# Designing a minibinder against shikimate kinase

The target is shikimate kinase from an unclassified Candidatus Omnitrophota bacterium.

Target sequence: MTKNNIYLTGMMGSGKSVTGKALAVMLDYGFLDLDQEIEKREGRSITGIFAVEGESYFRDVETAVLKWASNLEKHVFSTGGGIVLRDENVGLMRRTGKVILLEASPEVLWERVCRDKNRPLLQTPDPKSSLEKILDGRRARYKATCDYSVMTDDLTAEAAAKNILTLIK

Starting binder: QPLTEEEKRELRLKLVEQYDKFRAAMYKLIEKQKKKRLRKVAEENGGKITKRDILKVQESLQGFYDVLEFVQELYIQKLKEIMKSN

Predicted complex (target, then binder):
Amino acid sequence: MTKNNIYLTGMMGSGKSVTGKALAVMLDYGFLDLDQEIEKREGRSITGIFAVEGESYFRDVETAVLKWASNLEKHVFSTGGGIVLRDENVGLMRRTGKVILLEASPEVLWERVCRDKNRPLLQTPDPKSSLEKILDGRRARYKATCDYSVMTDDLTAEAAAKNILTLIK
Amino acid sequence: QPLTEEEKRELRLKLVEQYDKFRAAMYKLIEKQKKKRLRKVAEENGGKITKRDILKVQESLQGFYDVLEFVQELYIQKLKEIMKSN
């Protein structure tokens, strides 16, 4: 079976979309964001899906969209932060491509999600602590499910994409 | 005091409305910044905008998308808390 797709996993702030777009240009591959595809098919935001249907329904839709995506060839996919939580999803991704974890330290993730002028947009008492808790709950799963990882702390999206090219050769 | 299932549903729908308004405002801001930054690139390059220029402008806006994704996750966590509450 030919493995020719690339699935980017990782936390928000790890650069999955922008790195994925740069990588797709370098490879002459297609690019899709699976969370956007979910919203397109459902006709509503992911928060709307969770609020009305709950997490189990959202994960079922996520798996169905991933199954469709996995039948494409020569694509780079940006995946949702929780896609690795189901073993079925990991199996689909690994059978049809490479799973690349984009890592960043909690401090760099925080800097990326709370840039100087974006702080007033965060409406939670302790957003940095919330980010760290989400990462702590997912870190082991991200590491256990990837084929390769790239630490992005000091990399542009283009540099991260170049590192991925080196790893998958 | 425990919330009824109807009160929980009303809270969840209110949170979605808040997030959707935030997201819409953020997309408007992103489009304004995208136009401004592409105009600056065109001025520097004699009116020419390449696919690589578009990617670099998109990369410069990534912080806005990162905020959107983080806020979305915070709202999802709040929704889960409401669903679990007695």
């Amino acid at each position: 079976m030919t493995k020719n797709n690339i699935y980017l996993t990782g936390m928000m702030g790890s650069g999955k979309s922008v790195t994925g777009k740069a990588l797709a240009v370098m490879l002459d591959y297609g690019f899709l964001d699976l969370d956007q595809e979910i919203e397109k098919r459902e006709g509503r935001s992911i928060t709307g899906i969770f609020a009305v249907e709950g997490e189990s329904y959202f994960r079922d839709v996520e798996t169905a969209v991933l199954k469709w995506a996995s039948n494409l060839e020569k694509h780079v996919f940006s995946t949702g932060g929780g896609i690795v939580l189901r073993d079925e999803n990991v199996g689909l991704m690994r059978r049809t491509g490479k799973v690349i974890l984009l890592e960043a330290s909690p401090e760099v993730l925080w800097e990326r999600v709370c840039r100087d002028k974006n702080r007033p947009l965060l409406q939670t008492p302790d957003p940095k602590s919330s980010l760290e808790k989400i990462l702590d709950g997912r870190r082991a799963r991200y590491k256990a499910t990837c084929d390769y990882s790239v630490m992005t702390d000091d990399l542009t999206a283009e540099a991260a994409a170049k590192n991925i090219l080196t790893l998958i050769k | 005091q425990p919330l009824t299932e109807e009160e929980k549903r009303e809270l969840r729908l209110k949170l979605v409305e808040q997030y959707d308004k935030f997201r819409a405002a953020m997309y408007k801001l992103i489009e304004k910044q995208k136009k401004k930054r592409l105009r600056k690139v065109a001025e520097e390059n004699g009116g020419k905008i390449t696919k690589r220029d578009i990617l670099k402008v998109q990369e410069s806006l990534q912080g806005f998308y990162d905020v959107l994704e983080f806020v979305q996750e915070l709202y999802i966590q709040k929704l889960k808390e409401i669903m679990k509450s007695n």

All the structures and outcomes we discuss are computed, and none has been measured at the bench.

## Around target F50 and A51

We begin with I76→W, in the binder's second helix, where isoleucine rests against target F50. The mutant scores far below the starting design. Tryptophan keeps F50 and reaches target I46, F58 and R59, but contacts shift elsewhere: binder R12 loses its packing against target A51, for example. The large ring probably fits only by displacing the binder.

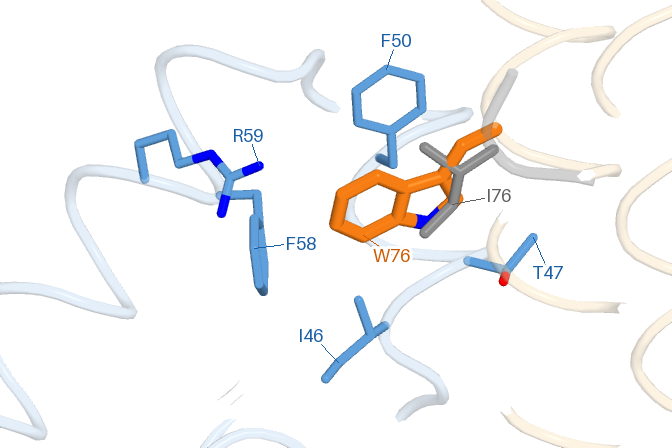
Binder I76→W beside target I46, T47, F50, F58 and R59, with the old side chain gray, the new one orange and target residues blue. These views use one predicted model apiece and draw its polar contacts as dashes; the text counts only contacts that most of the models share.

One turn along comes K80→R. The lysine lies against target F50 and E55, forms a salt bridge with E55, and sits near the like charge of target R59. The score is essentially unchanged, so we keep lysine. Arginine gives up the packing but preserves both charge interactions, suggesting that either basic residue serves.

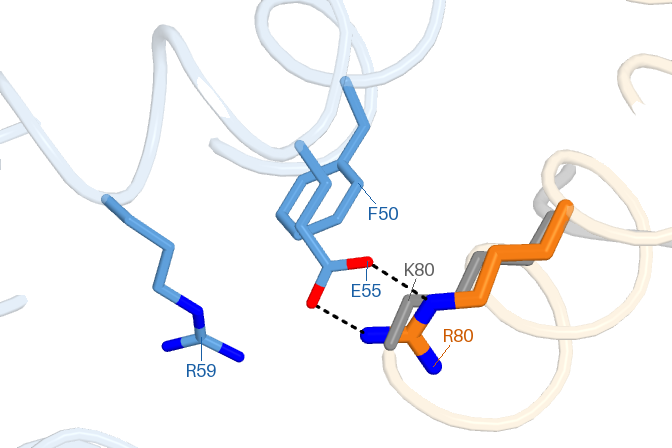
Binder K80→R with target F50, E55 and R59.

Now R12→E, in the first helix. This arginine leans on target A51 and hydrogen bonds to its backbone. The calculation strongly disfavors the mutant. Glutamate hardly reaches A51, plausibly because it is shorter and has no hydrogen to donate to a backbone carbonyl.

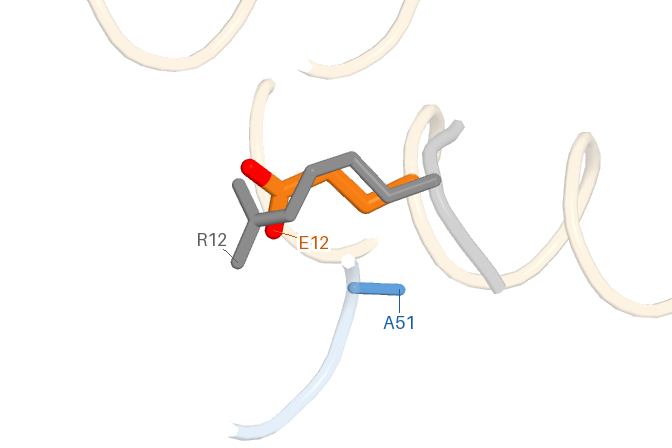
Binder R12→E with target A51.

## Along the second helix, and back to A51

L55→F replaces a second-helix leucine that only grazes target K21 and V25. It scores level with the best design so far and is set aside. The ring settles against target V18 and A22, but that extra contact brings no evident gain.

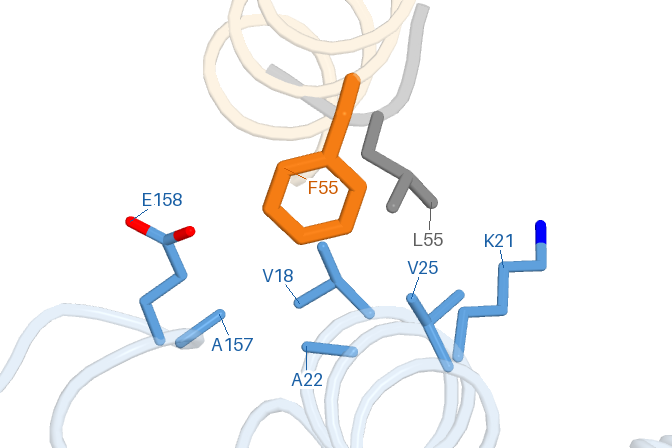
Binder L55→F with target V18, K21, A22 and V25.

G63→A adds a methyl group where the same helix passes target R112 and R115 with minimal contact. The mutant is far inferior by the score. The calculation cannot place it reliably, so we have no new contacts to read. Perhaps this close approach leaves no room for a side chain.

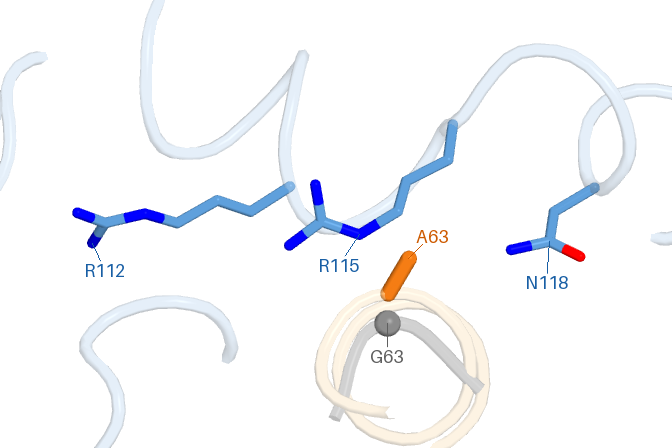
Binder G63→A, overlaid on the earlier design's pose, with target R112, R115 and N118.

We return to the arginine that packs and hydrogen bonds at target A51, with R12→H. This is expected to be a much weaker binder. Histidine retains the backbone hydrogen bond but loses the packing. Taken with glutamate, that suggests the bond alone is insufficient, and that arginine's length or positive charge matters too.

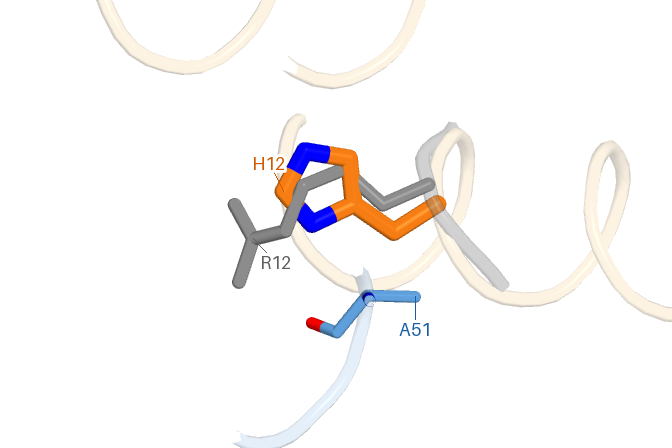
Binder R12→H with target A51.

Q62→I changes a second-helix glutamine lying against target V18. It scores below the best design so far. Isoleucine still touches V18, while binder D66 loses contact with target V113. A branched side chain may nudge the helix, although the contacts offer little explanation.

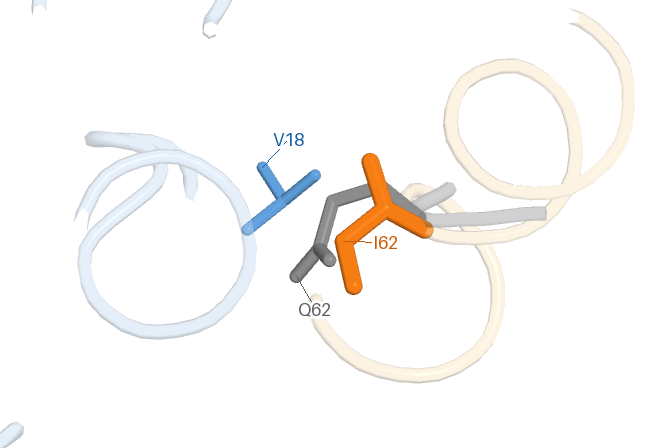
Binder Q62→I with target V18.

Farther along, L74→Y replaces a leucine that brushes target T124, S130 and I134. The calculation disfavors it. Tyrosine packs against T124 and binder D66 picks up target R112, but binder F70 loses target M12. The added bulk may cost a central hydrophobic contact.

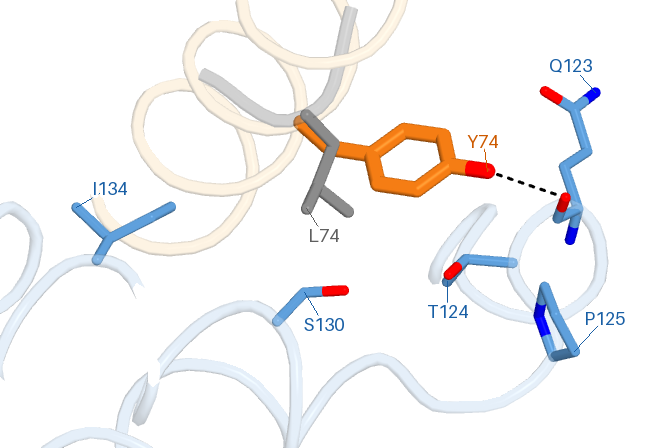
Binder L74→Y with target T124, S130 and I134.

## Around target T47

R12→Q/E69→D/L79→E touches both helices. Binder R12 holds target A51, E69 lies on target M12 and pairs with K16, and L79 covers target T47 and A51. The mutant scores far below the best design so far. No dependable binding geometry emerges. Removing the arginine, shortening the acid and putting charge on a packing surface could each contribute, and we cannot separate them.

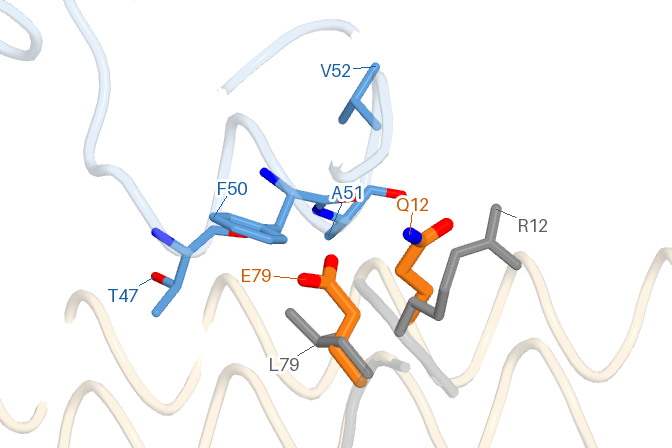
Binder L79→E and R12→Q, overlaid on the earlier design's pose, with target T47, F50, A51 and V52.

L79→P changes only that leucine over target T47 and A51. It is heavily disfavored by the calculation. Again the model finds no convincing placement. Proline lacks the amide hydrogen that a helix needs, so it probably distorts this segment as well as removing leucine's packing.

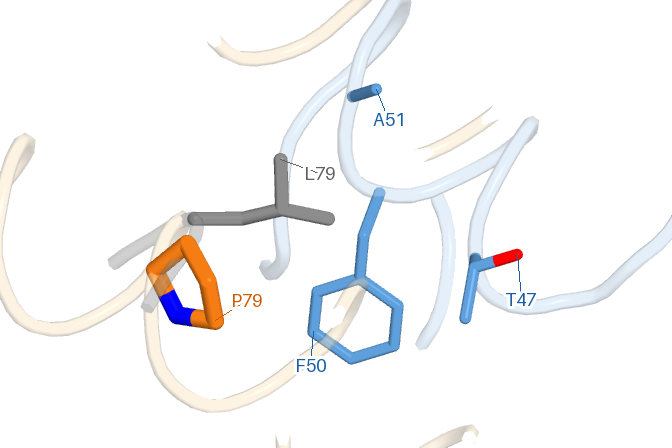
Binder L79→P, overlaid on the earlier design's pose, with target T47, F50 and A51.

One turn earlier, Y75→T replaces a tyrosine that only skims target T47 and Q123. This mutant scores above the starting design and becomes the best design so far. Threonine packs directly against T47. A compact side chain seems to suit this spot better than a large ring making little contact.

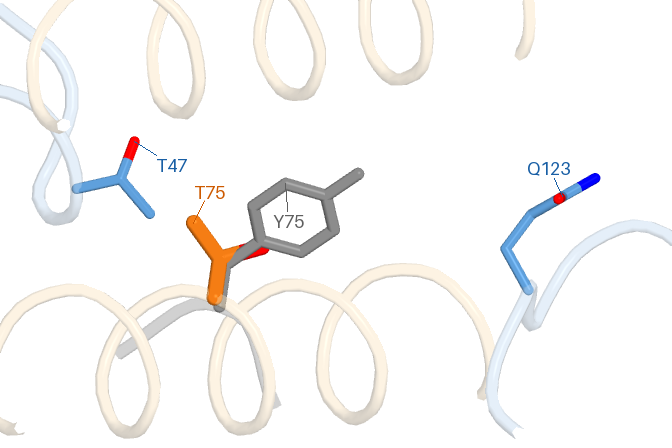
Binder Y75→T with target T47 and Q123.

## Near target V25, V113 and V52

With T75 in place, we try K51→P near the start of the second helix, where lysine makes glancing contact with target V25. The score hardly moves, and lysine stays. Proline has no persistent target contact. It is probably tolerated because a helix's first turn has less need of amide hydrogens.

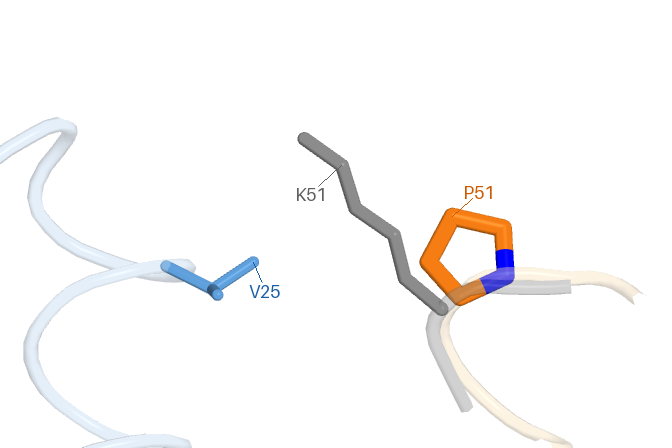
Binder K51→P with target V25.

In the middle of that helix, V67→H changes a valine resting on target V113. The calculation favors the mutant, and we carry H67 forward with T75. Histidine hydrogen bonds to the V113 backbone and lies against target R115, while binder F70 loses target L122. Satisfying an exposed backbone group plausibly outweighs that loss.

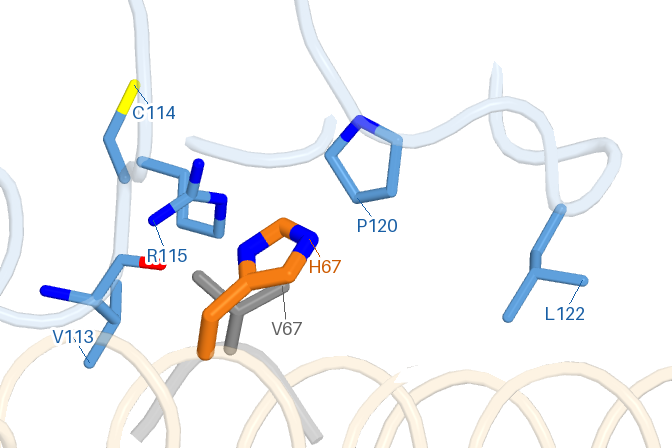
Binder V67→H with target V113, R115 and L122.

On the first helix, L13→F replaces a leucine just within reach of target V52. The mutant ties with the best design so far and is not retained. Phenylalanine packs against V52, and binder H67 gains target L121. As at binder position 55, enlarging a peripheral contact seems to buy little.

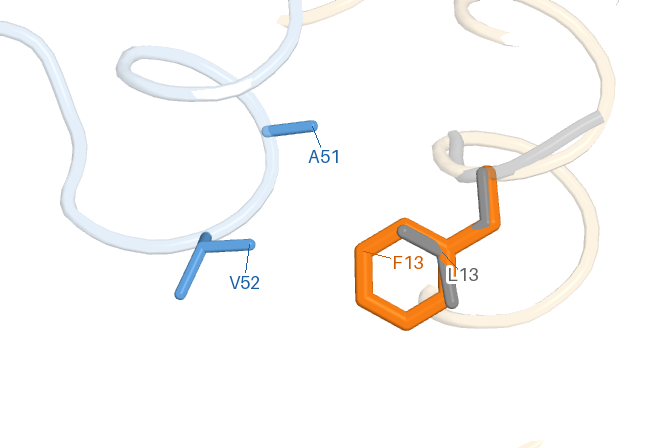
Binder L13→F with target A51 and V52.

## From target M12 to the A51 backbone

Consider Y19→F/E69→P/F70→M. In the binder's first helix, Y19 touches target T47. In the second, E69 contacts target M12 and K16, and F70 nestles among target M12, W110, V113, P127 and L131. This is expected to be a far weaker binder. Its position on the target is unresolved. A mid-helix proline that also removes a salt bridge is a natural suspect, but losing the F70 ring or the Y19 hydroxyl may matter too.

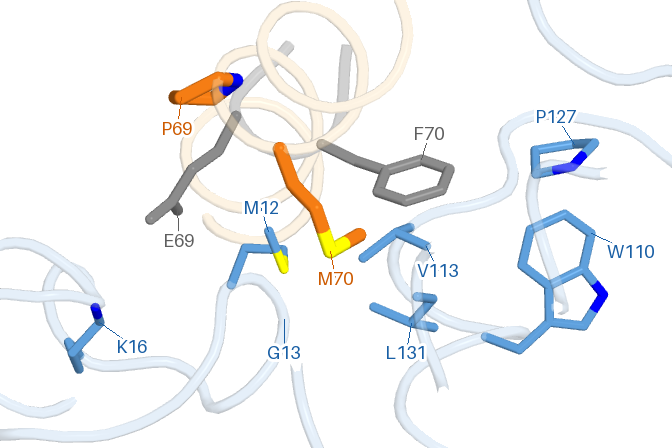
Binder F70→M and E69→P, overlaid on the earlier design's pose, with target M12, K16, W110, V113, P127 and L131.

L15→M alters a first-helix leucine in faint contact with target Q123. By the score it is neither superior nor inferior, so leucine remains. Methionine makes no lasting target contact, although binder Q77 now packs against target I134. Position 15 appears to contribute little to the interface.

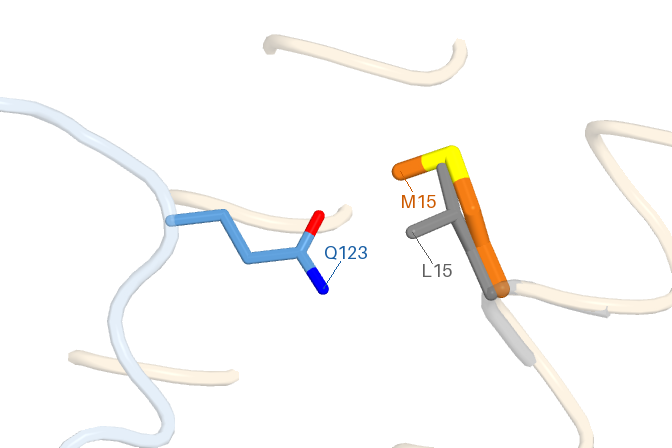
Binder L15→M with target Q123.

Q77→I/L79→I/M83→R changes the far end of the second helix. Binder Q77 grazes target I134, L79 covers target T47 and A51, and M83 lies against target A51 and G54. The mutant is superior by the score, and we keep all three substitutions. I77 packs against I134, I79 adds target F50 to leucine's contacts, and R83 hydrogen bonds to the backbones of F50 and A51. Binder E59 and L74 lose some packing. Closer hydrophobic fit and new backbone bonds could both help, but no substitution is tested alone.

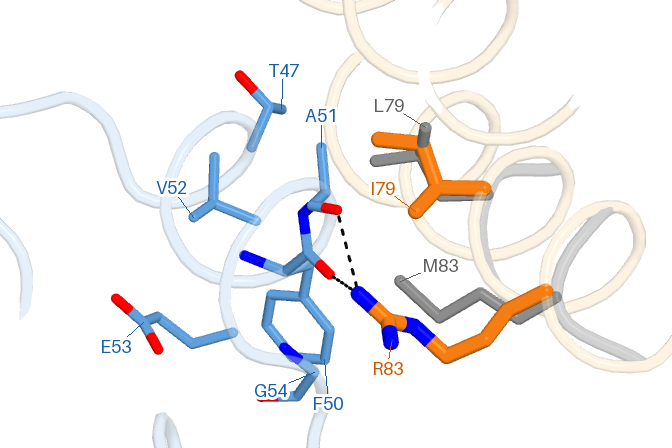
Binder M83→R and L79→I with target T47, F50, A51 and G54.

## The whole interface

The overall best design is V67→H/Y75→T/Q77→I/L79→I/M83→R. It scores far above the start, and its interface is predicted with confidence.

Final binder: QPLTEEEKRELRLKLVEQYDKFRAAMYKLIEKQKKKRLRKVAEENGGKITKRDILKVQESLQGFYDHLEFVQELTIIKIKEIRKSN

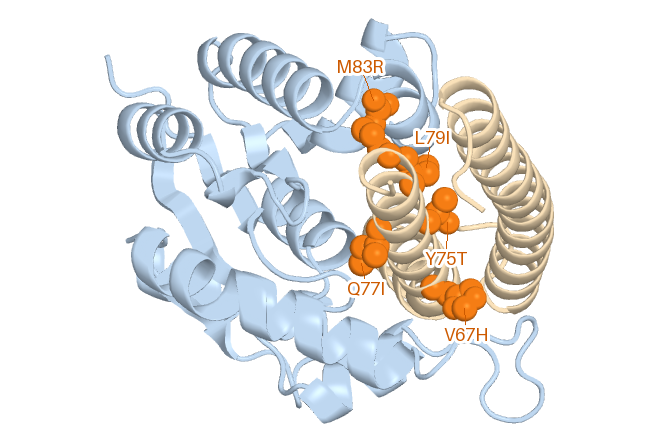
The final complex, with the target pale blue, the binder pale orange and the side chains that differ from the start as orange spheres.

So what does this target want? Around target T47, F50 and A51, the predictions favor modestly sized side chains: binder T75, I76 and I79. They also favor hydrogen bond donors facing the target backbone, with R12 at A51, H67 at V113, and R83 at F50 and A51. Binder I77 supplies hydrophobic contact with target I134, though the evidence for I77, I79 and R83 is collective.

The favored design keeps binder F70 in the hydrophobic patch around target M12. It also keeps salt bridges from binder R23, R52, E69, E73 and K80 to target E39, E158, K16, R138 and E55, respectively. Among these positions only 80 is varied alone, and it accepts lysine or arginine.

The predictions argue against replacing binder R12 with glutamate or histidine, enlarging G63, putting isoleucine at 62, adding large rings at 74 or 76, and placing proline deep within the second helix. The substitutions at peripheral binder positions 13, 15, 51 and 55 make little computed difference. What the calculation favors is a close fit with well-placed hydrogen bonds, rather than simply more contact.